The starting design is a 75-residue helical minibinder set against a GNAT-family acetyltransferase from an unclassified Hyphomicrobiales bacterium. Every structure and binding outcome here comes from computer prediction, not experiment.

Target sequence: MVEASVRIEERLTPEDQRLTFDRLLAFNVAVAGPLGHRELFVSLRQDEELCGACIGRTYWEWLFVDMLWVGDGFRKRGFGKALLGKAEDEARARGCRNVYLDTFSFQAPEFYRRLGYVQFGRLADFPKGHSRHFLTKEL

Starting binder: VTKEERDEDQLEFLRLAEKKIRKRVRKARKAGGAAAERELEAVRSYVSLLAFYFRRQLNSRARDQARELLDELFG

The binder's first helix lies along a target helix, from Pro14 to Phe21. Its second helix reaches that same Phe21, crosses the target loop around His37 and meets strands bearing Glu39 and Asp66. The third adds one arginine to the interface. Each candidate makes a few substitutions in the working design, the best so far, and is compared with it.

## Candidate 1: E12L and E41D

The binder's Glu12 rests against target Pro14, and its Glu41 forms a salt bridge with target Arg38. Changing both is predicted to hurt binding badly. No reliable pose emerges, so there are no new contacts to inspect. Aspartate may be too short for the bridge, but leucine could also be responsible.

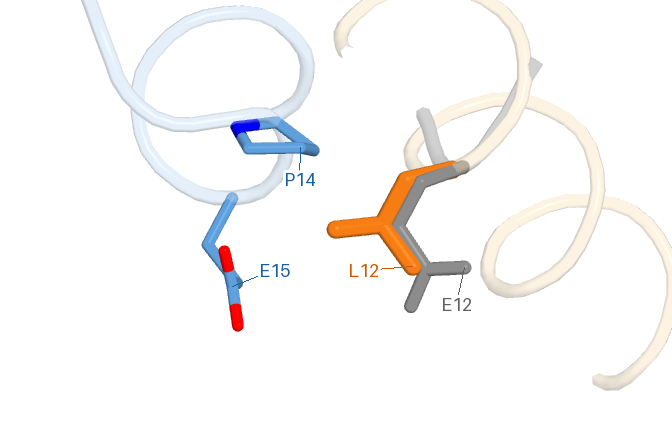
E12L near target Pro14 and Glu15, overlaid on the earlier pose, with the old side chain gray, the new one orange and target residues blue. Throughout, dashed lines are the polar contacts of just the one model drawn; some don't hold up in repeat predictions, and the text doesn't count them.

## Candidate 2: E41D and F52I

E41D again shortens the partner of target Arg38, while F52I replaces a ring lying against target Arg57 and Phe64. For predicted binding, the pair is very harmful, and the binder again cannot be placed with confidence. Isoleucine may cover this patch poorly, though E41D is common to both setbacks.

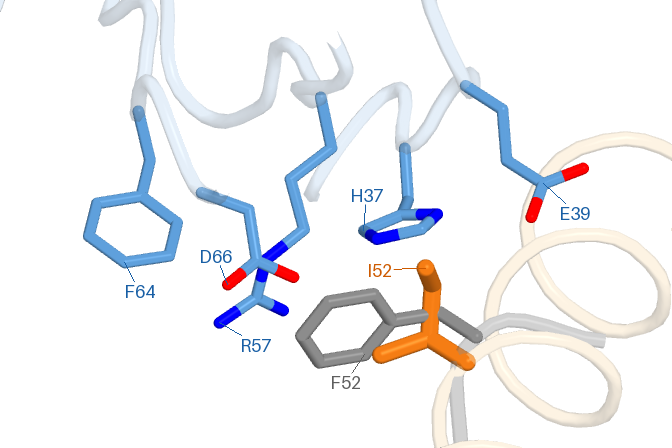
F52I with target His37, Glu39, Arg57, Phe64 and Asp66.

## Candidate 3: E5Y, S48D and R67K

In the binder, Glu5 grazes target Arg11, Ser48 hydrogen-bonds to target His37 and the backbone of Glu39, and Arg67 pairs with that glutamate and touches target Phe41. With all three replaced, binding is expected to fall sharply. The pose is uncertain. One plausible cause is that Asp48 brings negative charge close to the target's acidic Glu39.

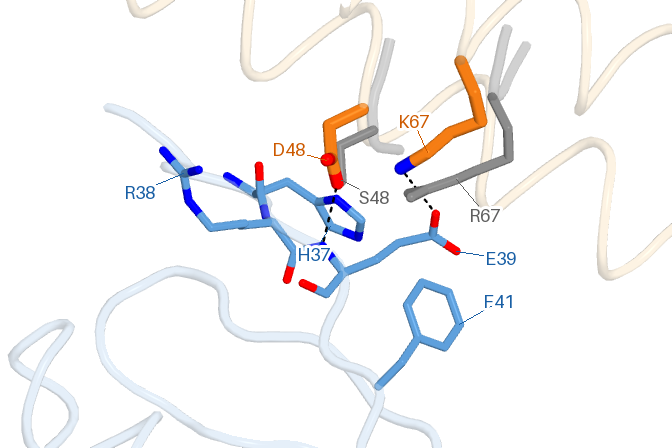
S48D and R67K with target His37, Arg38, Glu39 and Phe41.

## Candidate 4: E12D and L50N

These substitutions shorten the binder's glutamate beside target Pro14 and make polar a leucine that leans on target Phe21. The change hurts predicted binding. Both contacts survive and Asn50 adds a hydrogen bond to target Arg18, but binder Phe13 loses touch with Pro14. The new bond may not repay putting an amide against a hydrophobic ring.

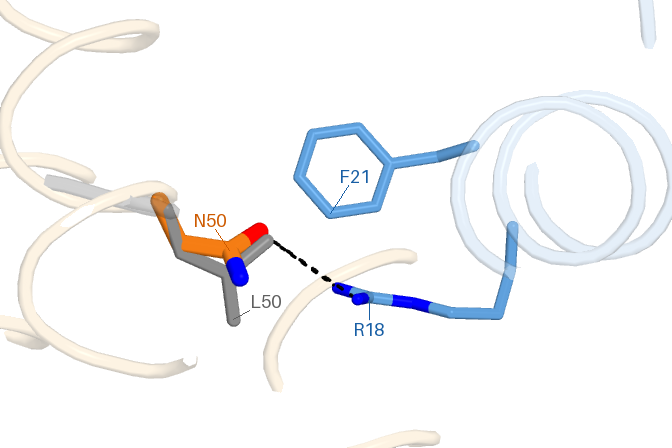
L50N with target Arg18 and Phe21.

## Candidate 5: K20D and F52W

The binder's Lys20 sits near target Arg18, positive against positive, and its Phe52 touches target Arg57 and Phe64. Together, K20D and F52W prove beneficial in the prediction, and this becomes the working design.

Asp20 turns the repulsion into a salt bridge. Trp52 keeps the old contacts and spreads onto target His37, Gly56 and Asp66, although binder Arg56 loses its bridge to Asp66. Better charge matching and a broader ring are both reasonable explanations, and this candidate cannot separate them.

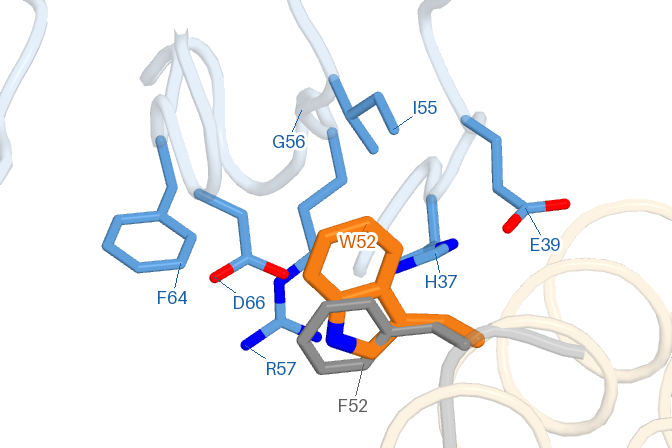
F52W with target His37, Glu39, Ile55, Gly56, Arg57, Phe64 and Asp66.

## Candidate 6: A17S, L58E and R63S

The binder's Ala17 touches target Arg18, while its Leu58 and Arg63 have no lasting contact with the target. With these substitutions, binding is expected to increase, and all three are carried forward.

Ser17 hydrogen-bonds to Arg18, and the other two still make no consistent contact. Binder Arg44 gains a hydrogen bond to the target's His37 backbone and Arg55 a bridge to target Glu39, while the salt bridges from binder Asp20 and Glu41 drop out. A small hydroxyl probably suits the arginine, though the distant substitutions may contribute.

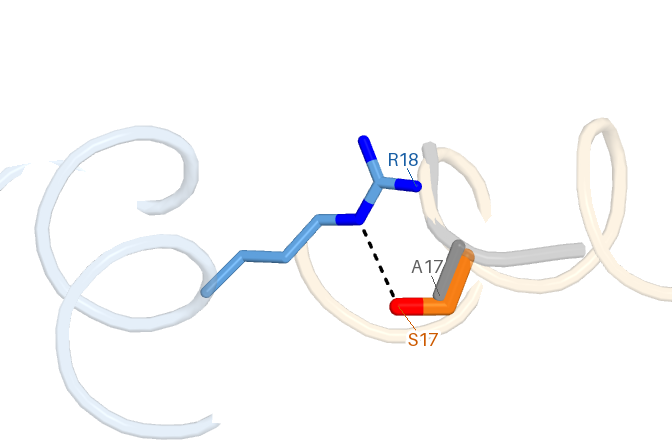
A17S beside target Arg18.

## Candidate 7: S45R and L49I

The binder's Ser45 hydrogen-bonds to the backbone of target Gly36 and His37. Its Leu49 nestles among target Phe21, Leu25, Leu35 and His37. Replacing both does severe damage to predicted binding and leaves no trustworthy pose. Arginine may be too bulky so near the loop, and isoleucine, which branches closer to the backbone, may fit the hollow poorly.

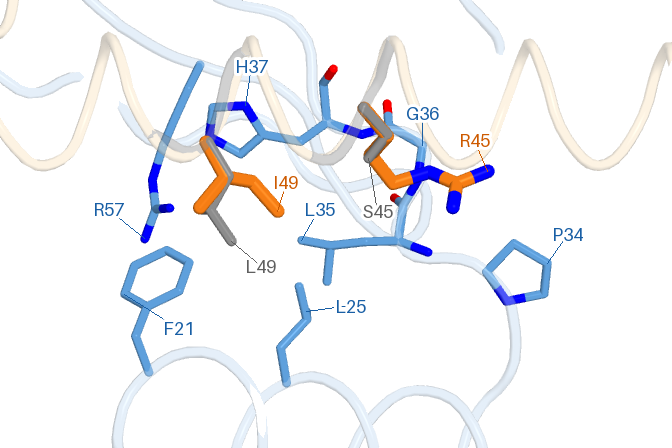
L49I and S45R overlaid on the earlier pose, with target Phe21, Leu25 and Pro34 through His37.

## Candidate 8: Q10T, S17T and Y53H

On the binder, Gln10 brushes target Gln17, Ser17 bonds to target Arg18, and Tyr53 lies against target Phe21. For modelled binding, this trio is strongly harmful. Thr10 stays marginal and His53 still meets Phe21, but Thr17 loses the hydrogen bond, and binder Arg55 lets go of target Glu39. The Asp20 and Glu41 bridges return without rescuing it. The lost bonds and the smaller, more polar ring may share the blame.

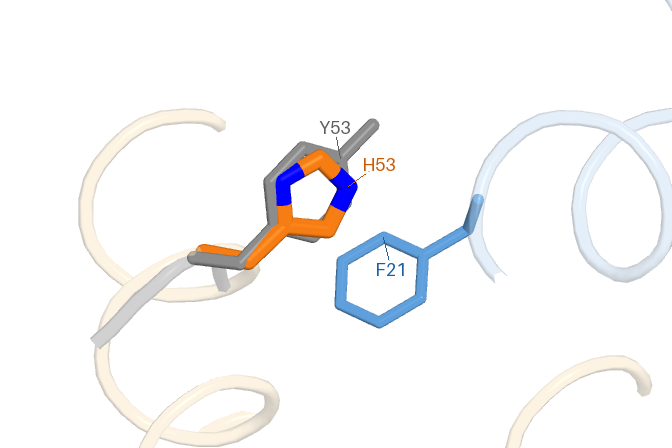
Y53H beside target Phe21.

## Candidate 9: S48Y and L49S

The binder's small Ser48, bonded to target His37 and Glu39, becomes large, while Leu49, in the hollow by target Phe21, becomes small. Binding is expected to drop steeply. Tyr48 lies across target His37, Arg38 and Glu39 without serine's hydrogen bonds. Ser49 bonds to His37 but gives up the hydrophobic contacts, and binder Arg44 and Ser45 lose contacts too. The swap probably both crowds the loop and empties the hollow.

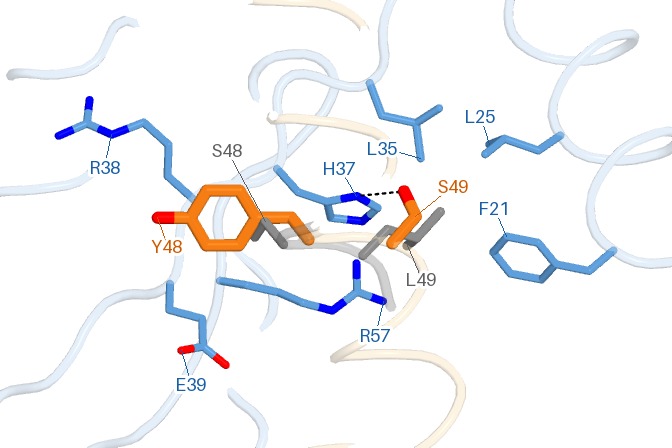
L49S and S48Y with target Phe21, Leu25, Leu35, His37, Arg38, Glu39 and Arg57.

## Candidate 10: Y46R and A51N

The binder's Tyr46 covers target Phe21 and Leu25 and hydrogen-bonds to Asp22, while its Ala51 only skims target Glu39. The double substitution hurts predicted binding heavily. Arg46 forms a salt bridge with Asp22 and Asn51 bonds to Glu39, but the arginine leaves Phe21 and sits near the target's positive Arg18. Binder residues 17, 48 and 49 each lose a hydrogen bond. The new polar contacts seem a poor trade for the ring.

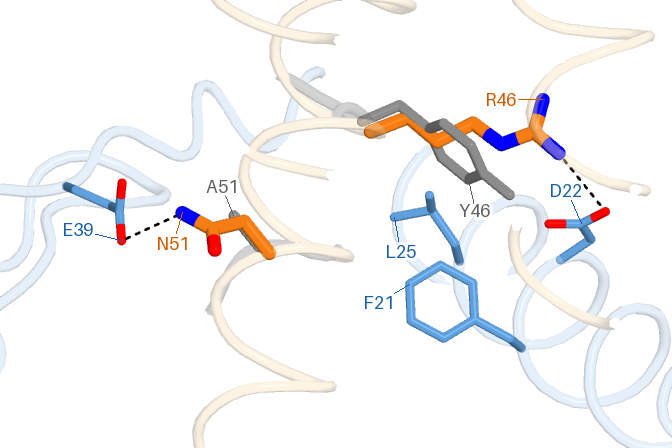
Y46R and A51N with target Phe21, Asp22, Leu25 and Glu39.

## Candidate 11: L49F and R56K

L49F enlarges the binder residue between target Phe21 and His37, and R56K alters one that, in the working design, again pairs with target Asp66. The prediction finds this harmful to binding. Lys56 keeps the bridge and Phe49 touches all four of leucine's neighbours, but the backbone hydrogen bond to His37 is gone. The larger ring may nudge the helix off the loop.

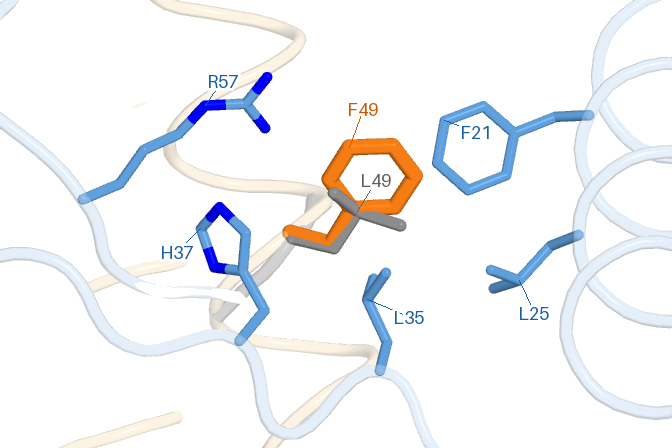
L49F with target Phe21, Leu25, Leu35, His37 and Arg57.

## Candidate 12: E5Q and L49M

The binder's Glu5, at the fringe by target Arg11, loses its charge, and Leu49 gives its place in the hollow to methionine. Binding is expected to decrease. Gln5 remains peripheral. Met49 misses target Leu35 and the backbone bond to His37, and binder Ser45 loses its bond to target Gly36. This site appears to need leucine's shape as well as its hydrophobicity.

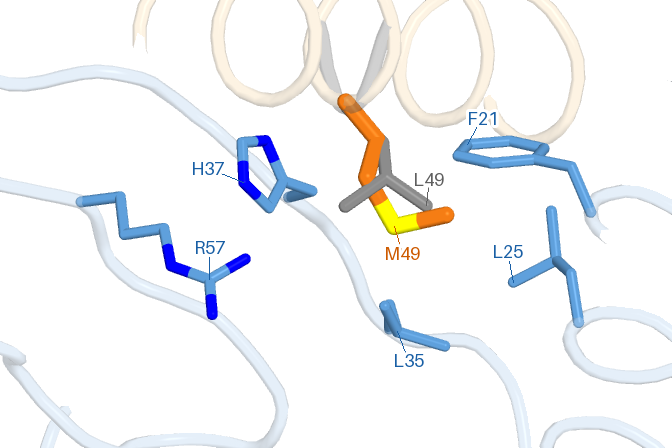
L49M with target Phe21, Leu25, Leu35, His37 and Arg57.

## Candidate 13: Q10E and I21V

The binder's Gln10 makes only glancing contact with target Gln17, and its Ile21 has no regular partner on the target. The change helps predicted binding and becomes the working design. Neither new residue gains a contact, but binder Asp20 and Glu41 recover their bridges to target Arg18 and Arg38. Those bridges also returned in candidate 8, so the contacts alone do not explain the gain.

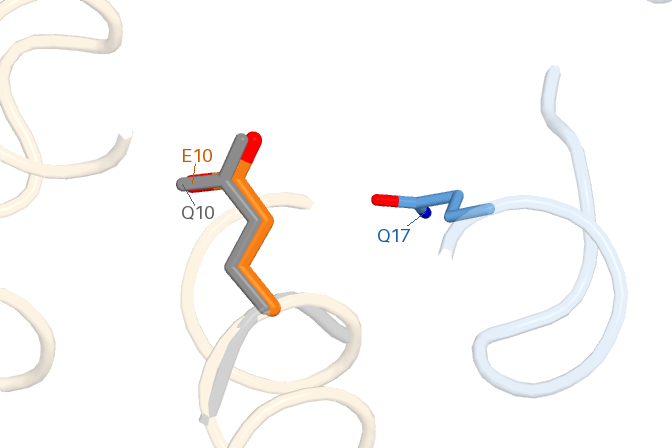
Q10E beside target Gln17.

## Candidate 14: L16I and R55K

The binder's Leu16 spans target Pro14, Glu15 and Arg18, and its Arg55 bridges both Glu39 and Asp66 on the target. For predicted binding, these conservative substitutions are harmful. Ile16 retains only Arg18, Lys55 retains only Asp66, and binder Trp52 slips off Glu39. Arginine's broad, forked tip is probably better than lysine's single amine at serving two acids.

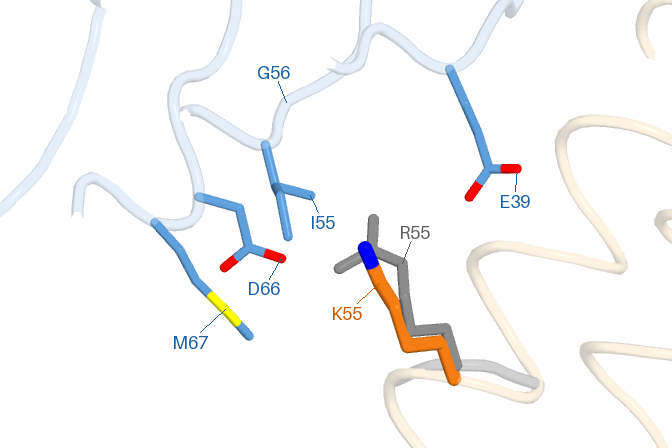
R55K with target Glu39, Ile55, Gly56, Asp66 and Met67.

## Candidate 15: F13W and R44K

The binder's Phe13 sits on target Pro14, Gln17, Arg18 and Phe21. Its Arg44 bonds to the target's His37 backbone and lies against Arg38 despite their like charges. With both replaced, binding is expected to weaken. Trp13 keeps the same neighbours, whereas Lys44 disengages and binder Glu41 loses its bridge to Arg38. That points toward R44K, without clearing F13W.

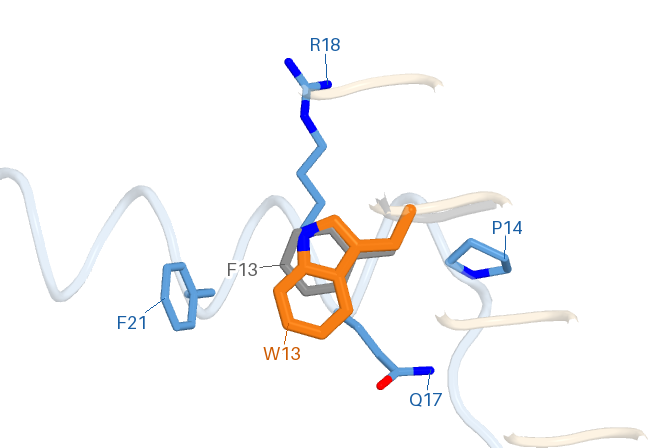
F13W with target Pro14, Gln17, Arg18 and Phe21.

## Candidate 16: D9E and Y46E

The binder's Asp9 pairs with target Arg11 and touches Pro14, while its Tyr46 engages target Phe21, Asp22 and Leu25. Making both glutamate greatly hurts predicted binding. Glu9 preserves its contacts, but Glu46 keeps only Leu25. With either charge at position 46, the Phe21 contact disappears, suggesting that the aromatic ring is what matters.

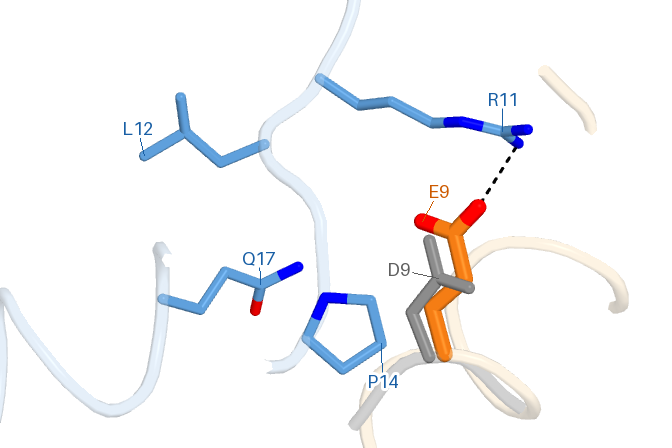
D9E with target Arg11, Leu12, Pro14 and Gln17.

## Candidate 17: L16I, R44Y and L50K

These replace the binder's contacts with target Pro14, Glu15 and Arg18 (Leu16), His37 and Arg38 (Arg44), and Phe21 (Leu50). The combination is very harmful to modelled binding. Ile16 misses Glu15, Tyr44 touches Arg38 without bonding to His37, and Lys50 still meets Phe21. Binder Ser17, Asp20 and Glu41 all lose their polar links. Lysine's charge may unsettle nearby Arg18, though no one substitution can be singled out.

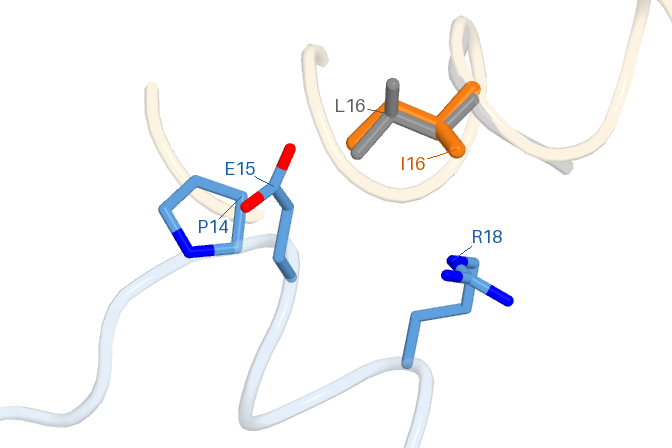
L16I with target Pro14, Glu15 and Arg18.

## What this target wants

The best design is candidate 13, carrying Q10E, A17S, K20D, I21V, F52W, L58E and R63S. It is predicted to bind far better than the start, with a confidently modelled interface.

Final binder: VTKEERDEDELEFLRLSEKDVRKRVRKARKAGGAAAERELEAVRSYVSLLAWYFRRQENSRASDQARELLDELFG

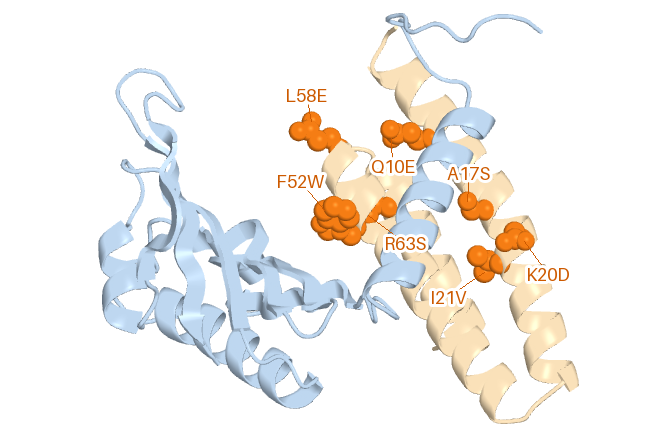
The final complex, with the target pale blue, the binder pale orange and the side chains that differ from the start as orange spheres.

Because substitutions always came in groups, advice about single positions is inference. The predictions favor a hydrophobic cluster around target Phe21, built from the binder's Phe13, Tyr46, Leu49, Leu50 and Tyr53. Every candidate that replaced Leu49 fared worse, even with another hydrophobic residue, as did those putting a charge at 46 or a polar side chain at 50.

Along the target's Gly36 and His37 loop, they favor small hydrogen-bonding serines at binder positions 45 and 48, with arginine at 44. Position 52 appears to suit a broad aromatic such as tryptophan, and position 16 a leucine.

Around this core, the predictions favor matched charges: binder Asp9 for target Arg11, Ser17 and Asp20 for Arg18, Glu41 for Arg38, and arginines at 55, 56 and 67 for the acidic Glu39 and Asp66. They argue against positive charge near target Arg18, bulk against the loop, and giving up hydrophobic packing to gain a polar bond.